The target is a phage protein from Bacillaceae.

Target sequence: MNEIFTDYGIAIHEKDGRYFYTTDSGWFVSRDVTFEITKAEAEKAQLNAQEAYIILMKYERLGKYKF

Starting antibody Fv, with heavy (HC) and light (LC) chains each numbered sequentially: VH: QVQLLQSGAELVRPGSSVKISCKASGYTFTNYIMHWVKQRPGQGLEWIGQIIPENGDTHYNGNFRDKATLTADKSSSTAYMHLSSLTSEDSAVYFCARQSQLFRLFLYWGQGTLVTVSA VL: DIQMTQSPASLSVSVGETVTITCRASENINNQLIWYQQKQGKSPQLLVYAASVLYDGVPSRFSGSGSGTQYSLKINSLQSEDFGSYYCQHPSKGTTTFGAGTKLEIK

The predicted pose of the binder on its target:
Amino acid sequence: MNEIFTDYGIAIHEKDGRYFYTTDSGWFVSRDVTFEITKAEAEKAQLNAQEAYIILMKYERLGKYKF
Amino acid sequence: QVQLLQSGAELVRPGSSVKISCKASGYTFTNYIMHWVKQRPGQGLEWIGQIIPENGDTHYNGNFRDKATLTADKSSSTAYMHLSSLTSEDSAVYFCARQSQLFRLFLYWGQGTLVTVSA
Amino acid sequence: DIQMTQSPASLSVSVGETVTITCRASENINNQLIWYQQKQGKSPQLLVYAASVLYDGVPSRFSGSGSGTQYSLKINSLQSEDFGSYYCQHPSKGTTTFGAGTKLEIK
Repeated sequence: MNEIFTDYGIAIHEKDGRYFYTTDSGWFVSRDVTFEITKAEAEKAQLNAQEAYIILMKYERLGKYKF
Repeated sequence: QVQLLQSGAELVRPGSSVKISCKASGYTFTNYIMHWVKQRPGQGLEWIGQIIPENGDTHYNGNFRDKATLTADKSSSTAYMHLSSLTSEDSAVYFCARQSQLFRLFLYWGQGTLVTVSA
Repeated sequence: DIQMTQSPASLSVSVGETVTITCRASENINNQLIWYQQKQGKSPQLLVYAASVLYDGVPSRFSGSGSGTQYSLKINSLQSEDFGSYYCQHPSKGTTTFGAGTKLEIK
């Protein structure tokens, strides 16, 4: 996987046109989690902390992953 | 759709005890830590303690260790707080609040339960 | 234990004014700071988390700022619905601390 972004406790990785969001040892989680996101979400997450955290809260709300 | 519904107001005498309930719906009860918060009339928010419903583990504000006991019933998705040896200082609104998995946010609160301790 | 010192305790202001509420931590809390609004007779509602991130649906006239030990909540162009009490919170694993609160009253 290629790390294309890291800031504000998260990282974005890319592999073969697929995008992955990692909680990069952020204080706001109990453990680091990696999950697939869309390209549009990957682009938004790189804009600032607010956009990145909105995406993260979306995935908690969906209930698909345990953080 | 997440909802925390607390039991009704209590009027009790000094020296007695009370048990307040907080029934959770709209989410998996065992996945989120539940907190309890006290608010005396005209006063600020005071954290009482937390419970991990999955295993029953608790942590308390030291001021409440001999006052409050937190329990959870997984089968009914209900958290409880027992307050003992009531005095006028215990007259307050008591809230349950669910901690988010991310950022430790209190996004969802019960409506509050008024406890009045009167002779 | 981390202490949170919130000021002012109360503030009398008019609609349209700009308000700043501050919260000071006894040690560096690395932006682990949350702001809540509580209207009379209601449960607290989240405004800001991670010191500066506005919760979904909160009006943009609210903003949070700060770092280290000093944090602020700013309300630009106060509206009638903004009157009530405001609390900062520092959450930790296994515990949490609220500031004493700021009561925002109509002048």

All structures and outcomes here are computed predictions, unconfirmed by experiment.

The first design carries HC Phe103Asp and is predicted to perform worse against the target than the starting antibody, which serves as the baseline. In CDR-H3, HC Phe103 rests against target Trp27, Phe28, Tyr53 and Met57 and shares a backbone hydrogen bond with Phe28. The variant cannot be placed confidently. A small, charged carboxylate probably suits this nonpolar patch poorly, since it must shed water without gaining a partner.

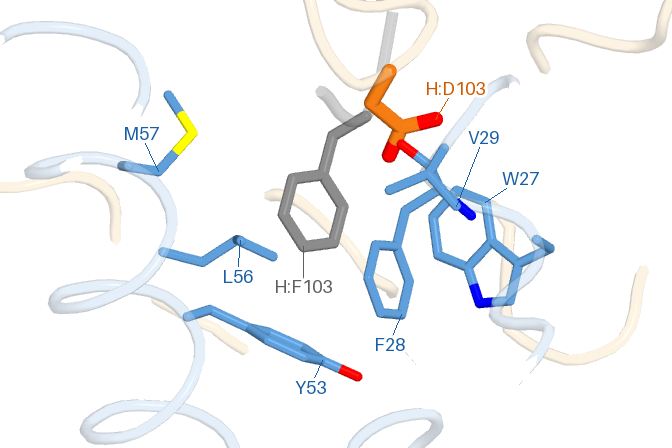
HC Phe103Asp is overlaid on the baseline pose, with the old side chain gray, the new one orange and target residues, including Trp27, Phe28, Tyr53 and Met57, blue. Only one of the repeated predictions is pictured each time, with dashes for its possible hydrogen bonds; some don't hold up in repeat predictions, and the text doesn't count them.

The HC Tyr32Leu design is set against the baseline, and its predicted binding is inferior. HC Tyr32, in CDR-H1, only grazes target Glu60, and no reliable pose emerges with leucine. So slight a contact does not explain the loss.

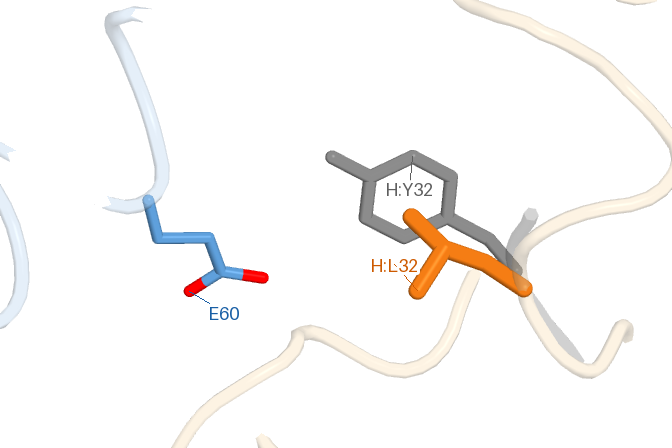
HC Tyr32Leu is overlaid on the baseline pose beside target Glu60.

A design combining HC Gln101Lys, LC Asn31Leu and LC Ala50Leu is a far weaker predicted binder than the baseline. HC Gln101 lies against target Glu60 and Phe67 and hydrogen-bonds to both. LC Asn31 brushes target Trp27, while LC Ala50 fits against Trp27 and Tyr53. Lysine may disturb the hydrogen bonding, and leucine may crowd the alanine's space, but the new pose is uncertain and no swap is isolated.

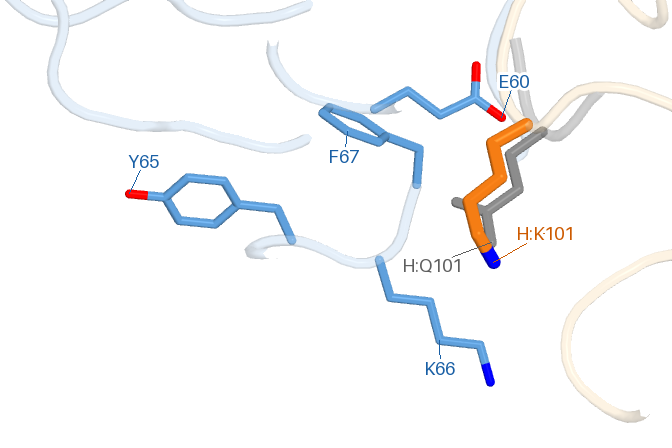
HC Gln101Lys is overlaid on the baseline pose near target Glu60, Tyr65, Lys66 and Phe67.

Modelling HC Glu54Gln suggests far poorer binding to the target. This CDR-H2 glutamate has no persistent target contact, and the variant has no dependable pose. The swap removes a negative charge while nearly preserving shape, so longer-range electrostatics may be involved, although the contacts offer no explanation.

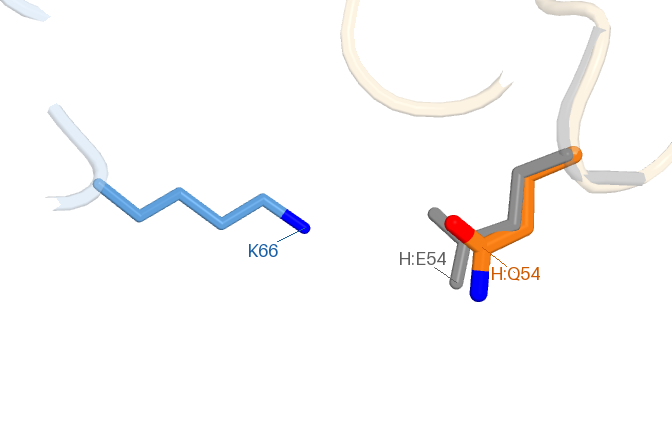
HC Glu54Gln is overlaid on the baseline pose with target Lys66.

Against the target, the HC Asp57Glu design is expected to perform worse than the baseline. The swap keeps the charge and adds one methylene at another CDR-H2 position with no lasting target contact. The variant's placement is uncertain, and the loss remains unexplained.

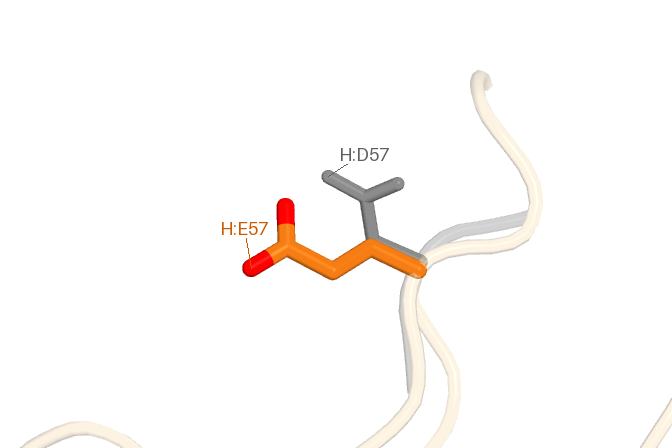
HC Asp57Glu is overlaid on the baseline pose, with no target residue close enough to draw.

When HC Ser100Lys, HC Leu102Pro and LC Ala50Ser are together set against the baseline, computed binding is far inferior. HC Ser100 hardly reaches target Glu60, but HC Leu102 nestles among target Val29, Leu56, Met57, Glu60 and Phe67. Proline shortens that hydrophobic reach and removes a backbone NH, while LC Ser50 puts a hydroxyl where alanine meets two aromatic rings. Either could be costly, but three swaps and an unresolved pose leave the cause open.

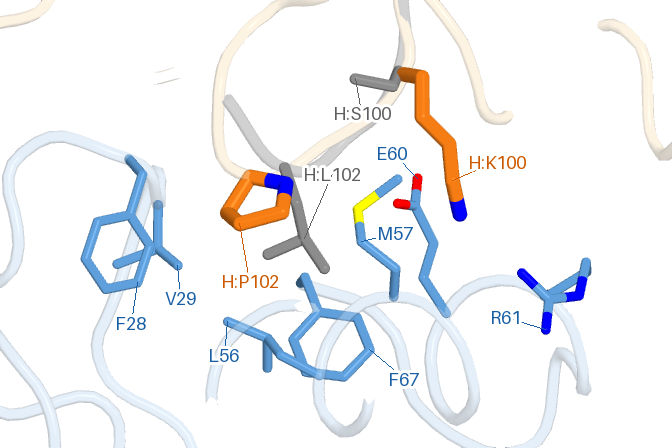
HC Leu102Pro and HC Ser100Lys are overlaid on the baseline pose near target Val29, Leu56, Met57, Glu60 and Phe67.

The design with HC Glu54Ile, LC Asn30Gly and LC Tyr49Trp is modelled as a much weaker binder than the baseline. Of the original residues, only LC Tyr49, in the framework, touches the target consistently, at Tyr53. The larger indole may fit badly there, and HC position 54 again loses its charge, but there is no trustworthy pose in which to check either idea.

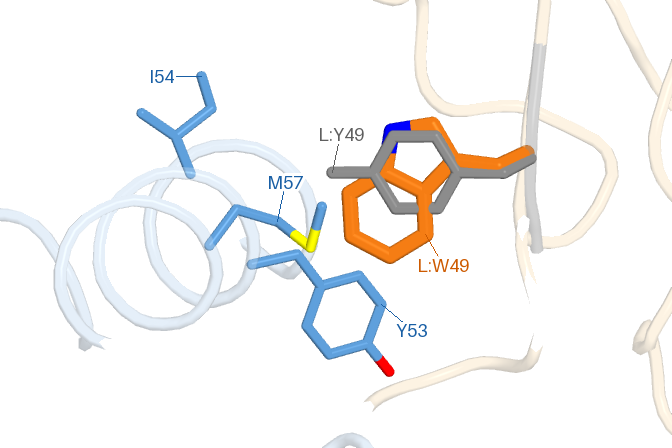
LC Tyr49Trp is overlaid on the baseline pose beside target Tyr53, Ile54 and Met57.

Modelling HC Tyr32Asp, HC Ser100Arg and HC Gln101Arg together suggests far poorer binding. All three original residues touch target Glu60, the first two only lightly. Arginine might seem a natural partner for that acid, yet the variant finds no convincing pose. Opposite charges need suitable geometry to pair, and two bulky side chains may disrupt the arrangement around HC position 101.

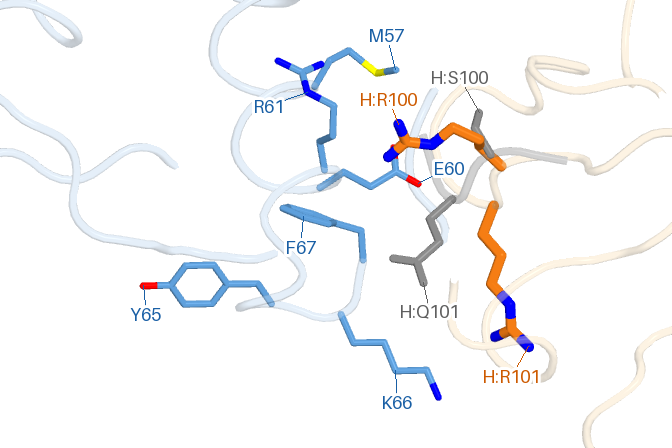
HC Gln101Arg and HC Ser100Arg are overlaid on the baseline pose near target Glu60, Arg61 and Phe67.

Against the target, the HC Phe103Met design is predicted to perform better than the baseline, and it is carried forward. Where phenylalanine meets target Trp27, Phe28, Tyr53 and Met57, methionine lies along the helix at Leu56, Met57 and Glu60, and the pose shifts. HC Asn31 now reaches target Lys66, HC Ser100 settles against Glu60, and HC Gln101 trades Phe67 for Gly63, while LC Gln32 leaves Trp27. Unlike aspartate, methionine keeps the position hydrophobic, and its flexibility plausibly permits a fit that the rigid ring does not.

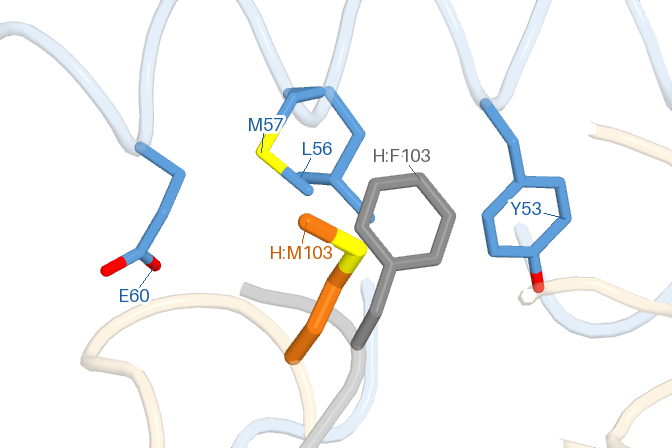
HC Phe103Met is shown with target Tyr53, Leu56, Met57 and Glu60, the old binder overlaid on the new pose.

A design with HC Ser100Asn, HC Leu102Thr and LC Tyr49Phe is set against this new baseline, and its predicted binding is far inferior. In the baseline, HC Leu102 is surrounded by target Phe35, Leu56, Tyr59, Glu60, Tyr65 and Phe67, and its backbone bonds to Glu60. Shorter, more polar threonine probably fills this largely hydrophobic pocket poorly. However, HC Ser100 also contacts target Glu60, and LC Tyr49 contacts Tyr53 and Met57, so any of the swaps may contribute. No clear pose emerges.

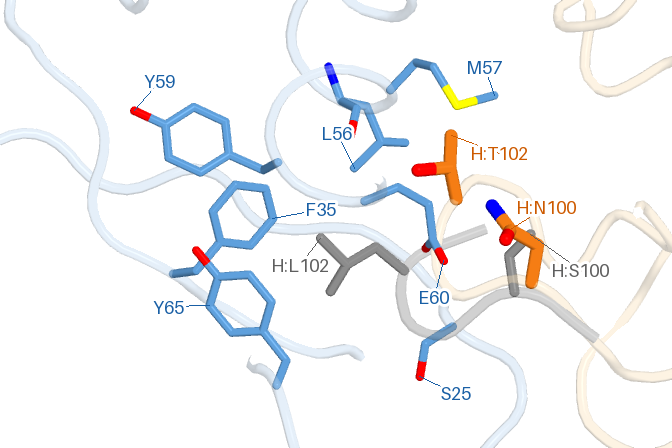
HC Leu102Thr and HC Ser100Asn are overlaid on the baseline pose near target Phe35, Leu56, Tyr59, Glu60 and Tyr65.

The design combining HC Ile33Phe, HC Arg104Lys and LC Val53Ile is a stronger predicted binder and becomes the baseline. HC position 33 moves from target Trp27 to Val29. HC Lys104 lies against target Trp27, giving up the arginine's salt bridge to Asp24 and contact with Gly26. LC Ile53, one carbon larger than valine, keeps target Gln50 and adds Tyr53 and Ile54. HC Gln99 and HC Phe106 also close on target Trp27, and HC Gln101 exchanges Gly63 for Phe67. Broader packing may outweigh the lost salt bridge, though the credit belongs to the set.

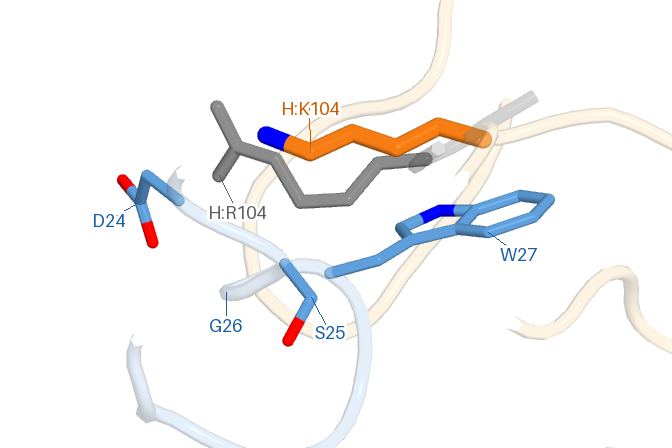
HC Arg104Lys is shown beside target Asp24, Ser25, Gly26 and Trp27.

Modelling HC Phe33Pro suggests better binding to the target, and the swap joins the baseline. Phenylalanine touches target Val29, whereas proline meets the terminal Phe67, which HC Gln101 releases. HC Asn31 gains a backbone-to-backbone hydrogen bond with target Phe67, and HC Glu54 gains a salt bridge to Lys66. Proline restricts backbone rotation, so it may hold CDR-H1 in a shape that receives the target's tail.

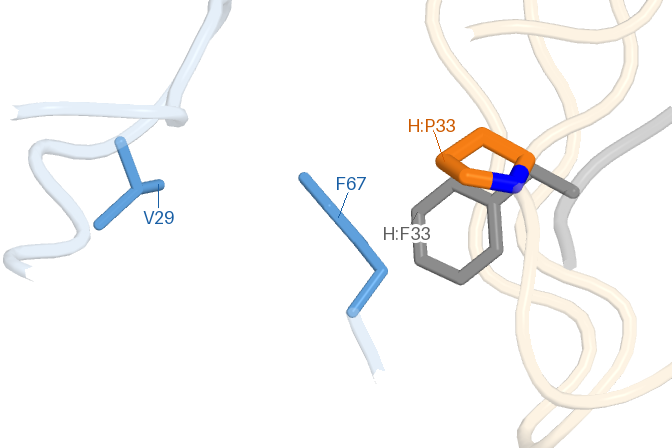
HC Phe33Pro is shown with target Val29 and Phe67.

Against the target, the design with HC Pro33Lys, HC Ile52Ala and LC Gly94Pro is predicted to perform far worse than the baseline. All three positions disengage. The contact between HC Pro33 and target Phe67 disappears, as do the faint touch of HC Ile52 on that residue and the backbone hydrogen bond between LC Gly94 and target Trp27. Proline has neither glycine's NH nor its flexibility, which may account for that broken bond. The pose shifts, and new contacts with target Trp27 and Phe28 apparently fail to compensate as HC Asn31 lets go of the tail.

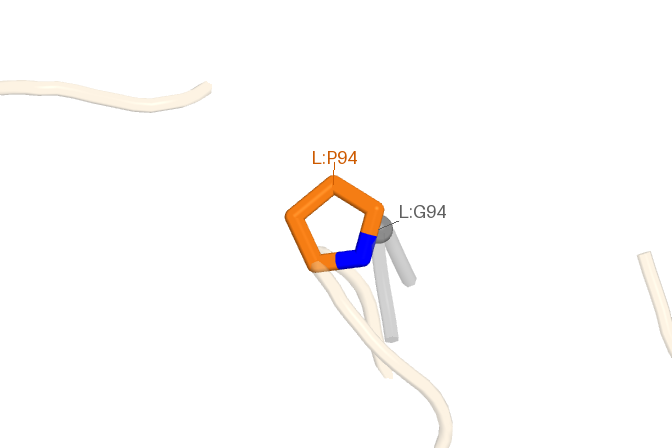
LC Gly94Pro is shown with the old binder overlaid on the new pose and no target residue close enough to draw.

The LC Tyr55Ile design is set against the baseline, and its computed binding is about the same, so tyrosine stays. In CDR-L2, the ring leans on target Met57 and Arg61, which isoleucine only skims. Meanwhile, HC Ile52 gains contact with target Phe67, and HC Gln101 with Gly63. Either these gains offset the loss or the ring contributes little.

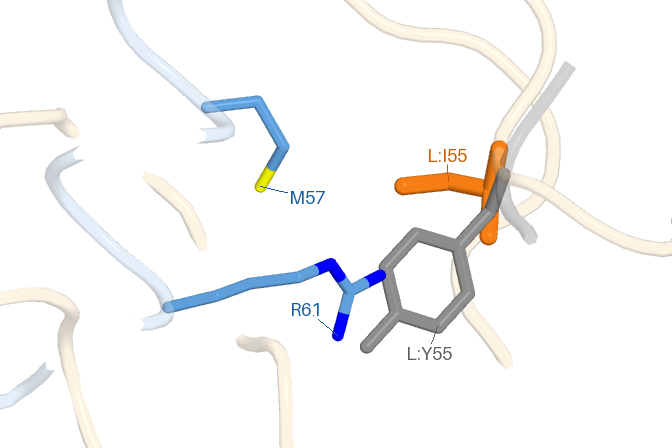
LC Tyr55Ile is shown beside target Met57 and Arg61.

The design carrying HC Asn31Asp, LC Gln32Pro and LC Ser92Tyr is modelled as a stronger binder than the baseline, and all three swaps are kept. HC Asp31 preserves the contacts with target Lys66 and Phe67 while placing a negative charge near the lysine. LC Pro32 replaces a hydrogen bond to target Tyr53 with packing. LC Tyr92 bonds through its backbone to target Trp27, which serine scarcely touches. Elsewhere, HC Ile52 and HC Gln101 gain packing, while HC Met103 loses a backbone bond to target Glu60. Charge complementarity and better loop positioning are both plausible, but cannot be separated.

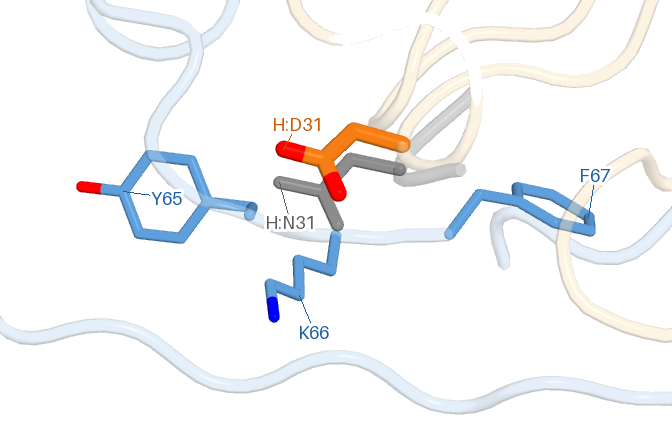
HC Asn31Asp is shown with target Tyr65, Lys66 and Phe67.

Modelling HC Lys104Glu suggests poorer binding than this baseline. Both side chains lie against target Trp27, but only lysine hydrogen-bonds to the backbone of Gly26. A carboxylate cannot donate that bond, and it may also be repelled by nearby target Asp24. This reading fits arginine too, which pairs with that aspartate in an earlier design.

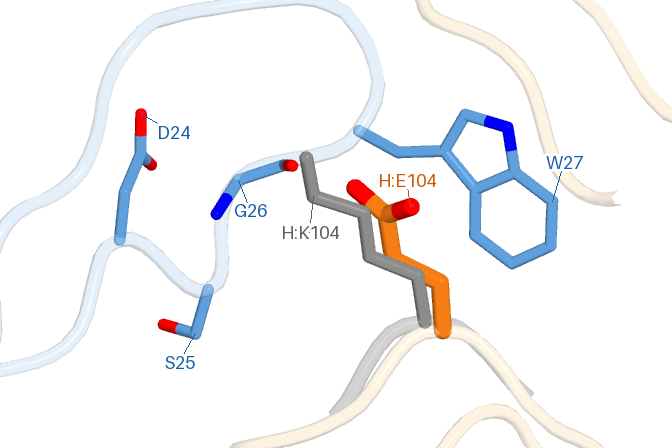
HC Lys104Glu is shown beside target Asp24, Ser25, Gly26 and Trp27.

Against the target, the LC Ser52Asp design is expected to perform worse than the baseline. The CDR-L2 serine hydrogen-bonds to target Gln50, whereas aspartate makes only glancing contact. The effects spread: HC Lys104 gains a salt bridge to target Asp24, but HC Asp31 loses its bond to Phe67, and HC His35 and HC Trp47 part from Trp27 and Phe28, respectively. A small neutral hydroxyl seems the better partner here.

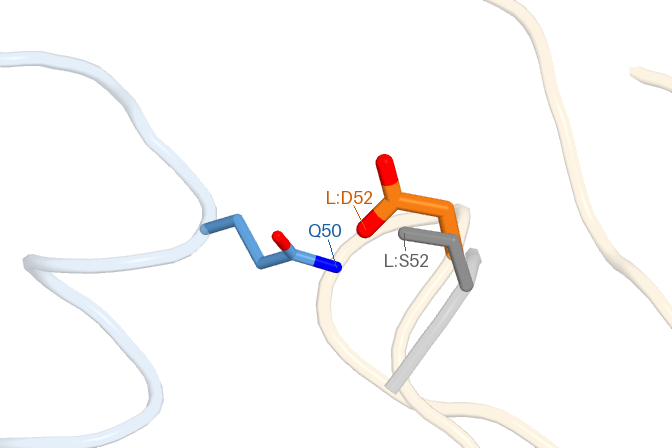
LC Ser52Asp is shown with target Gln50.

When HC Pro33Phe, HC Gln99Asn and HC Gln101Leu are together set against the baseline, predicted binding is far inferior. HC Asn99 still touches target Trp27, but HC Phe33 loses Phe67, undoing an earlier favorable swap. In the baseline, HC Gln101 bonds through its backbone to target Arg31 and Glu60, and through its side chain to the backbones of Gly63, Lys64 and Tyr65. Leucine has no side-chain amide and merely rests on target Phe67. New bonds from HC Arg98 and HC Ser100 to target Glu60 apparently cannot repay the combined losses.

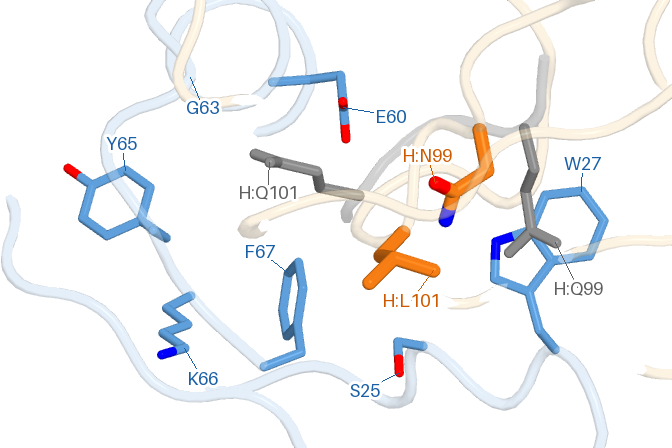
HC Gln101Leu and HC Gln99Asn are shown with target Trp27, Glu60, Gly63, Tyr65 and Phe67.

The best design overall is therefore the standing baseline, which is predicted to bind far better than the start and has a confidently modelled interface. It carries HC Asn31Asp, Ile33Pro, Phe103Met and Arg104Lys, together with LC Gln32Pro, Val53Ile and Ser92Tyr.

Final sequence: VH: QVQLLQSGAELVRPGSSVKISCKASGYTFTDYPMHWVKQRPGQGLEWIGQIIPENGDTHYNGNFRDKATLTADKSSSTAYMHLSSLTSEDSAVYFCARQSQLMKLFLYWGQGTLVTVSA VL: DIQMTQSPASLSVSVGETVTITCRASENINNPLIWYQQKQGKSPQLLVYAASILYDGVPSRFSGSGSGTQYSLKINSLQSEDFGSYYCQHPYKGTTTFGAGTKLEIK

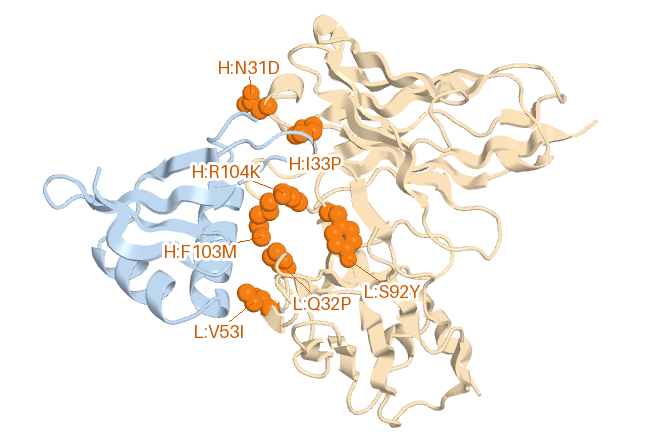
The whole final complex is shown with the target pale blue, the binder pale orange and the side chains that differ from the start as orange spheres.

Against this target, the predictions favor an interface centered on CDR-H3. It uses a hydrogen-bonding amide at HC 101 for the target backbone from Gly63 to Tyr65, and leucine at HC 102 for the pocket lined by Val33, Phe35, Leu56, Tyr59 and Tyr65, although both positions are varied only alongside others. Single swaps support a flexible hydrophobic side chain at HC 103, against target Leu56 and Met57, and a positive hydrogen-bond donor at HC 104, beside Gly26.

Around that core, the predictions favor proline at HC 33 against target Phe67, with acids at HC 31 and HC 54 near Lys66. Both chains enclose target Trp27, with backbone bonds from LC 92, 94 and 95. Along the target helix, a small hydroxyl at LC 52 meets Gln50, and nonpolar side chains at LC 32 and LC 53 meet Tyr53. The predictions disfavor acids at HC 103, HC 104 and LC 52 and, less certainly, replacing HC Gln101, shrinking HC Leu102 or putting proline at LC 94. They also counsel care at HC 32, 54 and 57, where swaps weaken the starting antibody's modelled binding despite little or no direct contact.